Nanobody design against the recombination protein NinB

The target is the recombination protein NinB from Roseobacteraceae, or possibly one domain of it. The site is a largely helical patch with an adjoining loop, where hydrophobic side chains lie among charged ones.

Target sequence: MPAIVRITDEATRARAKHWVNIAEPGVTVTFRKPSRTDDQNSKLWAMIGDIRKQKEKHGKDMAADVWKAVFMRACEHEVAFATGLDGEPFPIGFRSSQLSVSQMADLITFIIQWGDEVGIEWSKEAKA

Starting nanobody (VHH) sequence: EVQLVESGGGLVQAGGSLRLSCVASGITSSLENVAWYRQPPGNERDWVATIVDDKKYYADSVKGRFTVSRDNAKNTLYLQMNSLEPEDTATYYCWDFTPNIWGQGTLVTVSS

This is the structural model for those sequences.
Amino acid sequence: MPAIVRITDEATRARAKHWVNIAEPGVTVTFRKPSRTDDQNSKLWAMIGDIRKQKEKHGKDMAADVWKAVFMRACEHEVAFATGLDGEPFPIGFRSSQLSVSQMADLITFIIQWGDEVGIEWSKEAKA
Amino acid sequence: EVQLVESGGGLVQAGGSLRLSCVASGITSSLENVAWYRQPPGNERDWVATIVDDKKYYADSVKGRFTVSRDNAKNTLYLQMNSLEPEDTATYYCWDFTPNIWGQGTLVTVSS
Repeated sequence: MPAIVRITDEATRARAKHWVNIAEPGVTVTFRKPSRTDDQNSKLWAMIGDIRKQKEKHGKDMAADVWKAVFMRACEHEVAFATGLDGEPFPIGFRSSQLSVSQMADLITFIIQWGDEVGIEWSKEAKA
Repeated sequence: EVQLVESGGGLVQAGGSLRLSCVASGITSSLENVAWYRQPPGNERDWVATIVDDKKYYADSVKGRFTVSRDNAKNTLYLQMNSLEPEDTATYYCWDFTPNIWGQGTLVTVSS
């Protein structure tokens, strides 16, 4: 995946300027508005962060990337049952940035439901 | 009803090896999203290893010494523990994410 900086404050603006200043010749720089999948990916990691901070509610201390893998596999299984055995496969083992908007929405919904069942208190970043 | 049953625990000398088994019975998932945890005496339950499909993840404290594996034909999750140390003494539990259940545990005691 290419390097991405979302400009939200002076610190991130300075980081973006720095990367442009040190970029080698031949590097492509792309300016675009935030996409829905960028927002969904930020929400995903915020939710996993909330889960990891609240270990007392579920008793499971796993790294963030392990939590993501666990949730993606479980979501794939549930989506397959909901759409029938011939449903389009959820891409297990792919990075979440490779999911479609629809697939990412399914994953986020799955994680919210799981977290609600164990009593997770979601942050503003996870609710966005 | 879904149940997980661990076995293979026991007393072993430091430097020794054990293989733990976790057998799933009843209507279960395919053990595609499962983990080993351990609870040392008087302490909280700690993560040991997770297997998601064929991808394996390990806690730093057991990397290179423990190997998680699965035999789908036997509906069994394994934990191979080598180069055991006294700090590995714990009750070992298997956990299945769906339906979010724990086994009853198997005690491993590593004596110096």

All structures and binding effects here, however plausible, are computed rather than measured. Numbering is sequential along each chain, not by an antibody scheme.

In the starting design, the binder's CDRs cover the target helix around Val66, Val70 and Arg73, while its framework meets the target loop at Lys60, Asp61 and Met62. Each mutant is made from the best design so far and compared with it.

The F97P/N100Q mutant may well bind far less tightly than the starting design. In CDR3, Phe97 lies against the target's Val70, Phe71, Ala74, Phe110 and Trp114, while Asn100 only grazes target Lys60. The mutant has no reliable modelled pose, but losing the aromatic ring from that hydrophobic patch is a plausible cause.

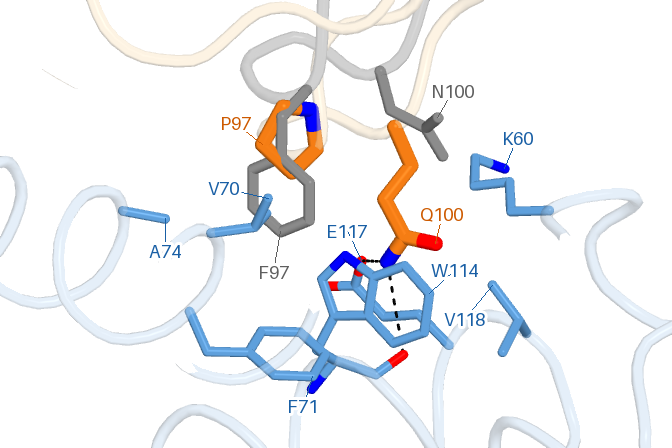
F97P and N100Q near target Lys60, Phe71 and Trp114, with old side chains gray, new ones orange and target residues blue. Each close-up shows one of several predicted models, with close polar atoms joined by dashes; the text counts only contacts that most of the models share.

Y57L with W95Y is predicted to leave the binder holding on much less tightly. Tyr57 in CDR2 rests on target Val66 and Ala69, and Trp95 in CDR3 on target Lys60 and Met62. Both side chains shrink, but without a trustworthy pose neither can be singled out.

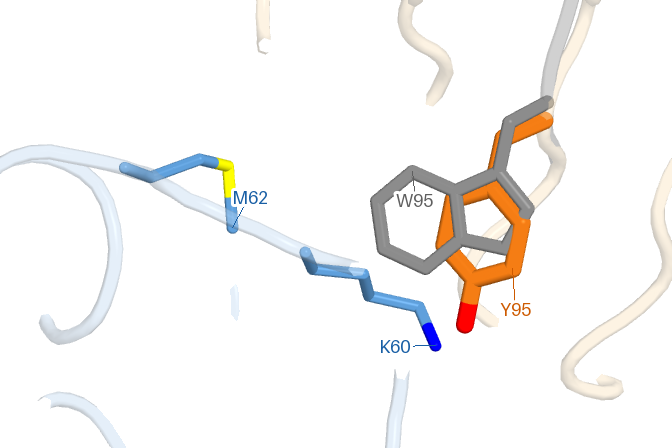
W95Y beside target Lys60 and Met62.

Carrying D53Y and F97S, the binder is expected to attach far less firmly. Asp53 in CDR2 gives up the charge that pairs with target Arg73, and a small polar serine replaces Phe97. The mutant cannot be placed with confidence, though serine seems a poor cover for a hydrophobic patch.

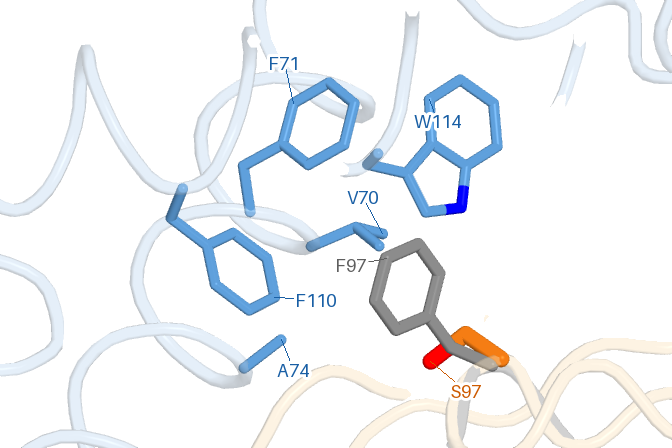
F97S, laid onto the earlier pose, with target Val70, Phe71 and Trp114.

For S30N with V52K, the prediction is much looser binding. Ser30 in CDR1 has no lasting contact, whereas Val52 in CDR2 nestles against target Ala69, Val70 and Arg73. No dependable pose emerges; a long, positive lysine probably suits neither the nonpolar surface nor the arginine.

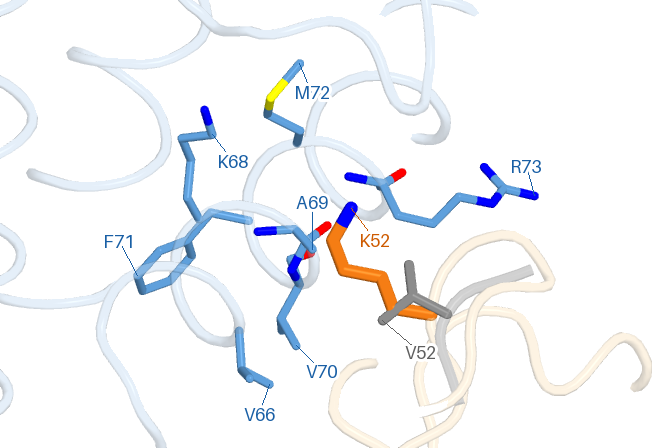
V52K, laid onto the earlier pose, with target Ala69, Val70 and Arg73.

E32R with D53S counts as a loss for predicted binding. Glu32 in CDR1 and Asp53 both form salt bridges with target Arg73. Afterwards Ser53 hydrogen-bonds to that arginine, Arg32 turns to target His77, and framework Trp47 loses its hold on target Asp61. Leaving Arg73 with neither acidic partner may be the cost.

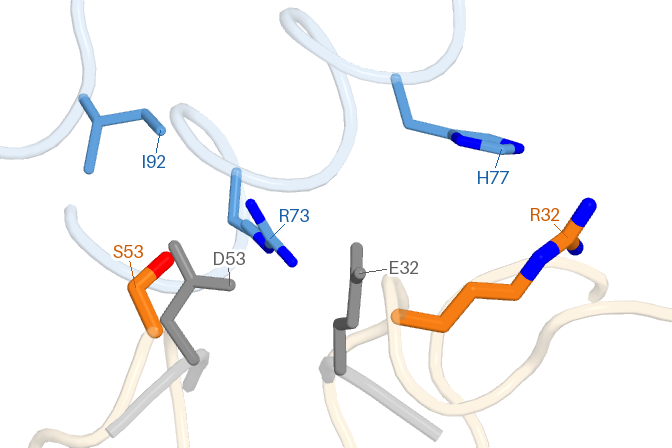
E32R and D53S with target Arg73 and His77.

Swap in Y57L and F97W, and the modelled binder ends up far weaker. Leucine removes the ring lying on target Val66 and Ala69, and tryptophan may be too bulky for the patch that Phe97 occupies. With no reliable pose, either or both could be responsible.

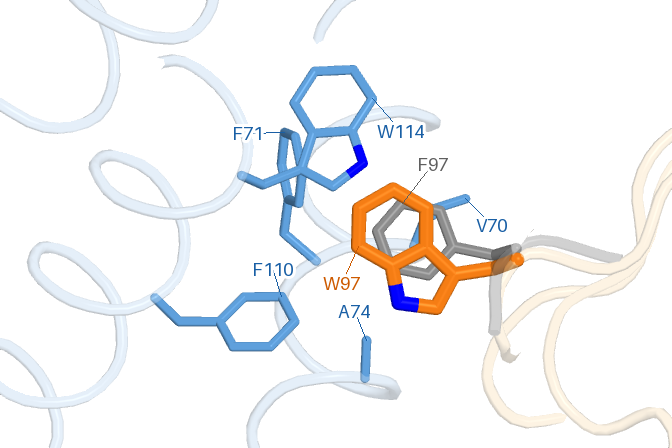
F97W, laid onto the earlier pose, with target Phe71, Phe110 and Trp114.

The S30N/N33L mutant is predicted to bind more tightly than the starting design. In CDR1, Asn33 touches target Val70 and Arg73 and hydrogen-bonds to the Val70 backbone. Leu33 gives up that bond but keeps both neighbours and adds target Ala74, suggesting that a nonpolar side chain better suits this helix face. Binder position 30 makes no steady contact either way, so leucine is the likelier contributor, though it is not tested alone. Both replacements are carried forward.

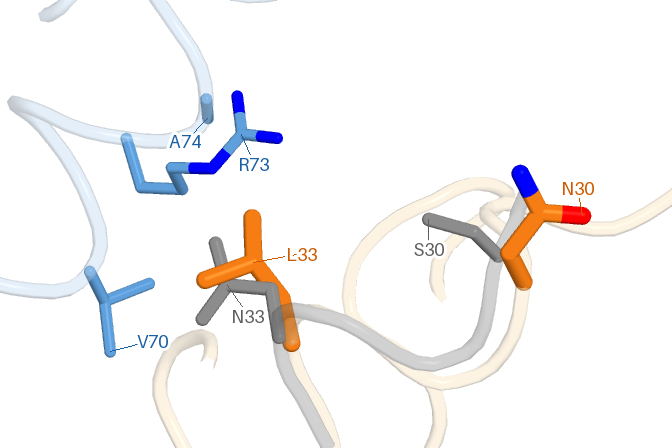
N33L and S30N, with target Val70, Arg73 and Ala74.

V52A with T98L probably leaves the binder less tightly bound, according to the prediction. Ala52 no longer reaches target Ala69, Val70 and Arg73 as valine does. In CDR3, Leu98 meets target Ala74 where threonine has no steady partner, but this apparently does not compensate.

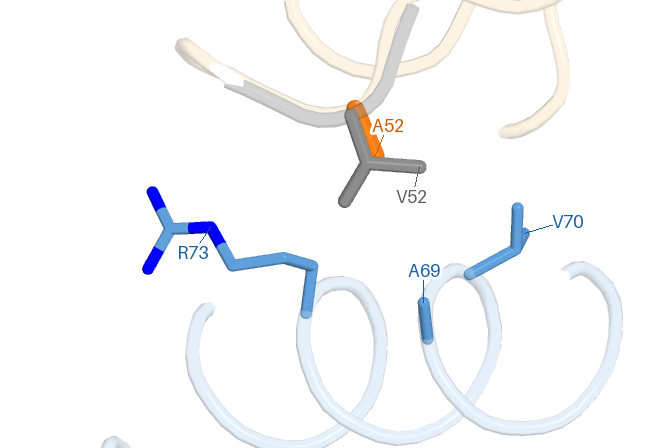
V52A with target Ala69, Val70 and Arg73.

Carrying V52L and K55P, the binder is expected to attach less firmly. Leu52 touches the same target residues as valine, and binder position 55 has no steady contact before or after. The binder's Thr50, which now reaches target Met62 in the best design so far, loses that contact. The contacts explain little, though extra bulk or a rigid proline could shift CDR2.

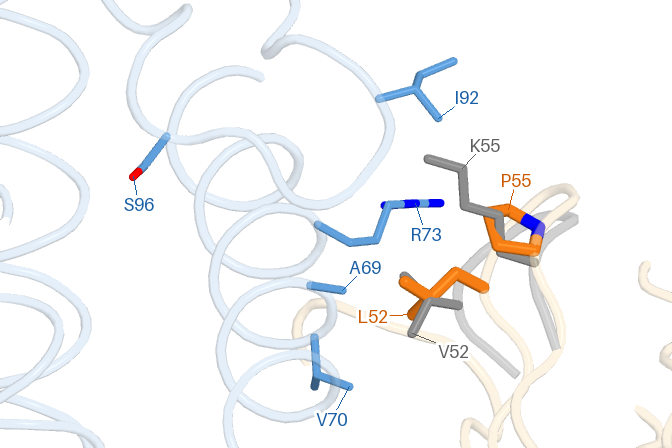
V52L and K55P with target Ala69, Val70 and Arg73.

The computed outcome for T50Q with N100K is far looser binding. Thr50 in CDR2 sits on target Met62 and Val66, which the longer glutamine only brushes. Asn100 at this stage hydrogen-bonds to target Lys60; Lys100 instead lies against target Trp114 and forms a salt bridge with target Glu117. Meanwhile the binder's Val52 slips off target Val70 and Arg73, and its Trp47 stops packing against target Asp61. Disturbed central packing may outweigh the new charge pair.

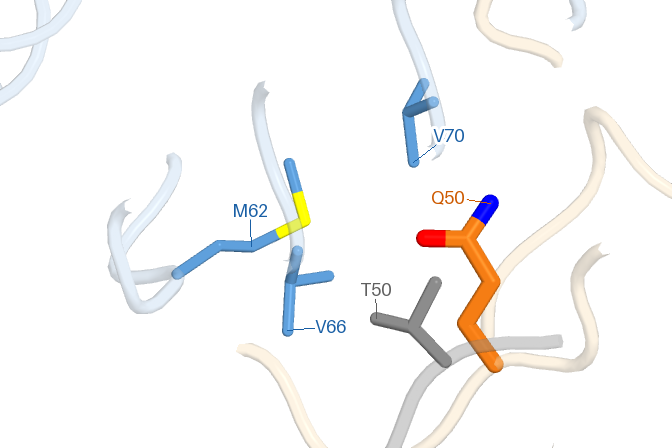
T50Q with target Met62, Val66 and Val70.

L33Y with T50R rates as a heavy loss for predicted binding. Leu33 fits against target Val70, Arg73 and Ala74, and Thr50 against target Met62 and Val66. Both replacements are larger and may crowd the helix, although there is no credible pose to confirm it.

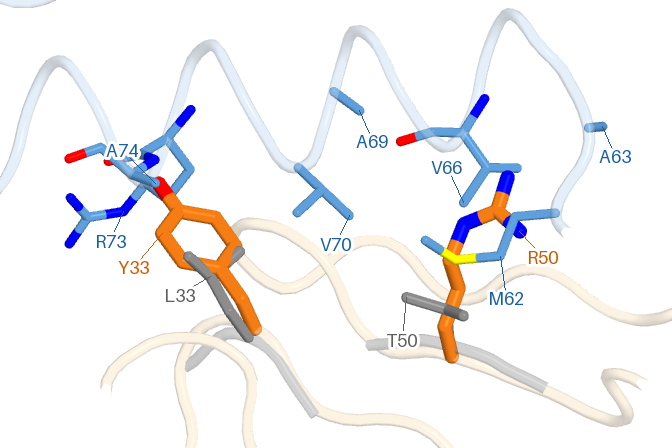
T50R and L33Y, laid onto the earlier pose, with target Met62, Val66, Val70 and Arg73.

Swap in Y57F and F97Q, and the binder is predicted to end up much weaker. Position 57 keeps the ring that covers target Val66 and Ala69, losing only a hydroxyl, while position 97 trades its ring for a polar amide. The mutant's placement is uncertain, but the loss of hydrophobic packing at 97 is the stronger suspect.

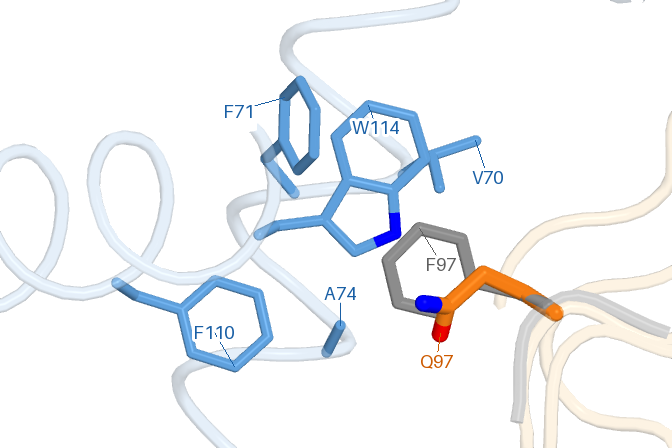
F97Q, laid onto the earlier pose, with target Val70, Phe71 and Trp114.

The F97K/N100P mutant is expected to bind far less tightly than the best design so far. Lysine brings a charge to the hydrophobic patch around target Phe71 and Trp114, and proline lacks the amide with which Asn100 can bond to target Lys60. Either could matter, and no convincing pose distinguishes them.

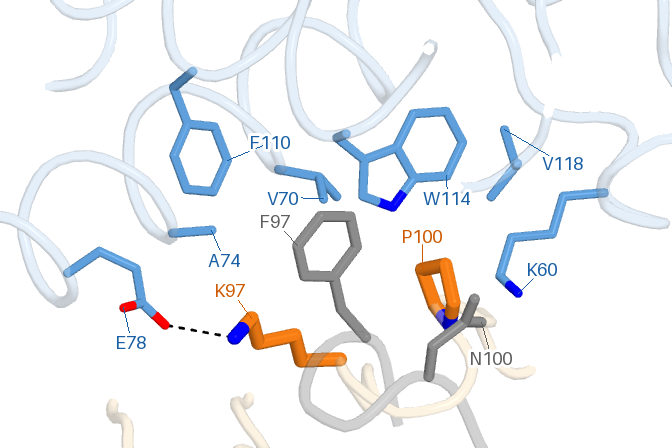
F97K and N100P with target Lys60, Val70 and Trp114.

D53G with W95N is predicted to leave the binder more tightly bound. Gly53 loses the salt bridge and packing with target Arg73, which still pairs with the binder's Glu32. Asn95 only skims target Lys60, where tryptophan leans on both Lys60 and Met62. The binder's Phe97 gains target Lys60 and Trp67 while leaving Ala74, and its Thr50 leaves target Met62. The lost contacts do not explain the gain, but smaller side chains may let Phe97 settle differently. Neither replacement is tested alone, and both are carried forward.

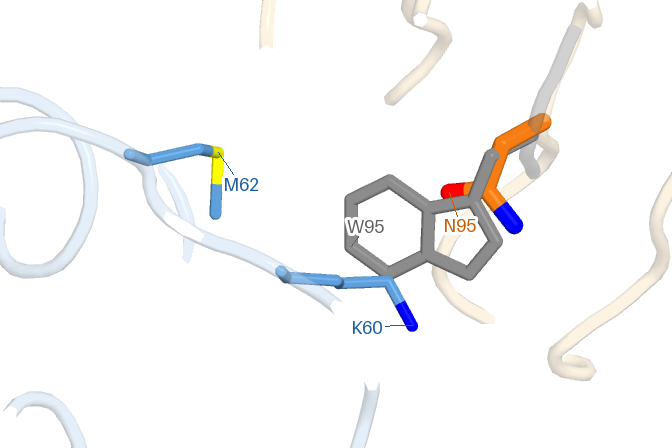
W95N beside target Lys60 and Met62.

Carrying Y57V and N100D, the binder is expected to attach less firmly. Val57 keeps target Val66 but loses Ala69, and Asp100 exchanges the hydrogen bond with target Lys60 for contact with target Val118. A new hydrogen bond from the binder's Glu32 to target His77 apparently does not make up the difference.

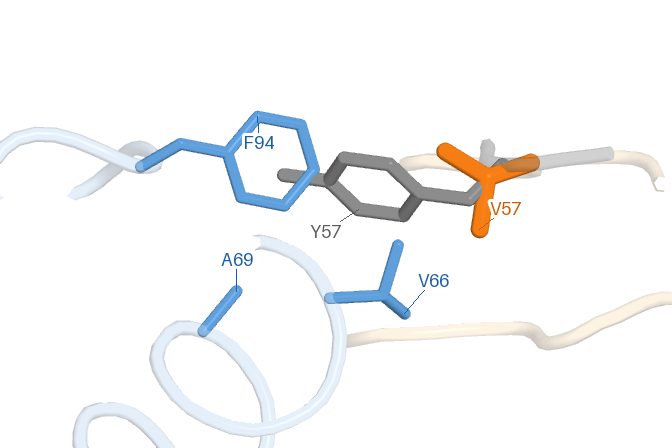
Y57V with target Val66, Ala69 and Phe94.

For E32I with L33F, the prediction is much looser binding. Isoleucine removes the remaining salt bridge to target Arg73, and phenylalanine may be too large for leucine's place against target Val70, Arg73 and Ala74. The mutant has no reliable pose, so both explanations are tentative.

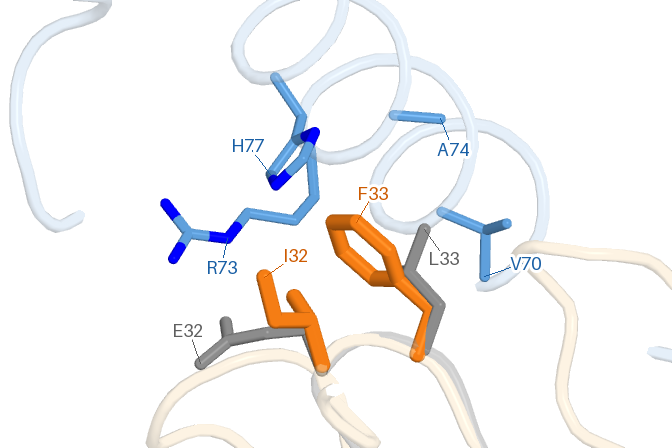
L33F and E32I, laid onto the earlier pose, with target Val70, Arg73, Ala74 and His77.

The best design overall carries S30N, N33L, D53G and W95N. It is predicted to bind far better than the starting design, with moderate confidence in its modelled interface.

Final sequence: EVQLVESGGGLVQAGGSLRLSCVASGITSNLELVAWYRQPPGNERDWVATIVGDKKYYADSVKGRFTVSRDNAKNTLYLQMNSLEPEDTATYYCNDFTPNIWGQGTLVTVSS

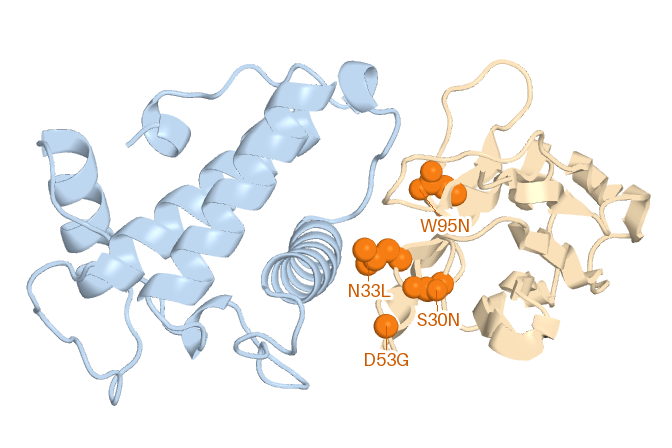
The final complex, with the target pale blue, the binder pale orange and side chains that differ from the start as orange spheres.

The predictions favor a binder that covers the target's Val66 to Ala74 helix with closely fitting, mostly nonpolar side chains: phenylalanine at 97, leucine at 33, valine at 52, tyrosine at 57 and a compact threonine at 50. Around them, the binder's Glu32 pairs with target Arg73 and its Asn100 hydrogen-bonds to target Lys60. Framework Tyr37, Trp47 and Trp102 meet the target loop, and framework Glu44 pairs with target Lys55, though none of these is varied. Binder positions 53 and 95 accept smaller residues together.

The predictions disfavor replacing Phe97, resizing Val52, putting aromatic rings at 33 or long side chains at 50, and leaving target Arg73 without an acidic partner. Because every mutant carries two replacements, these preferences for single positions remain inferences.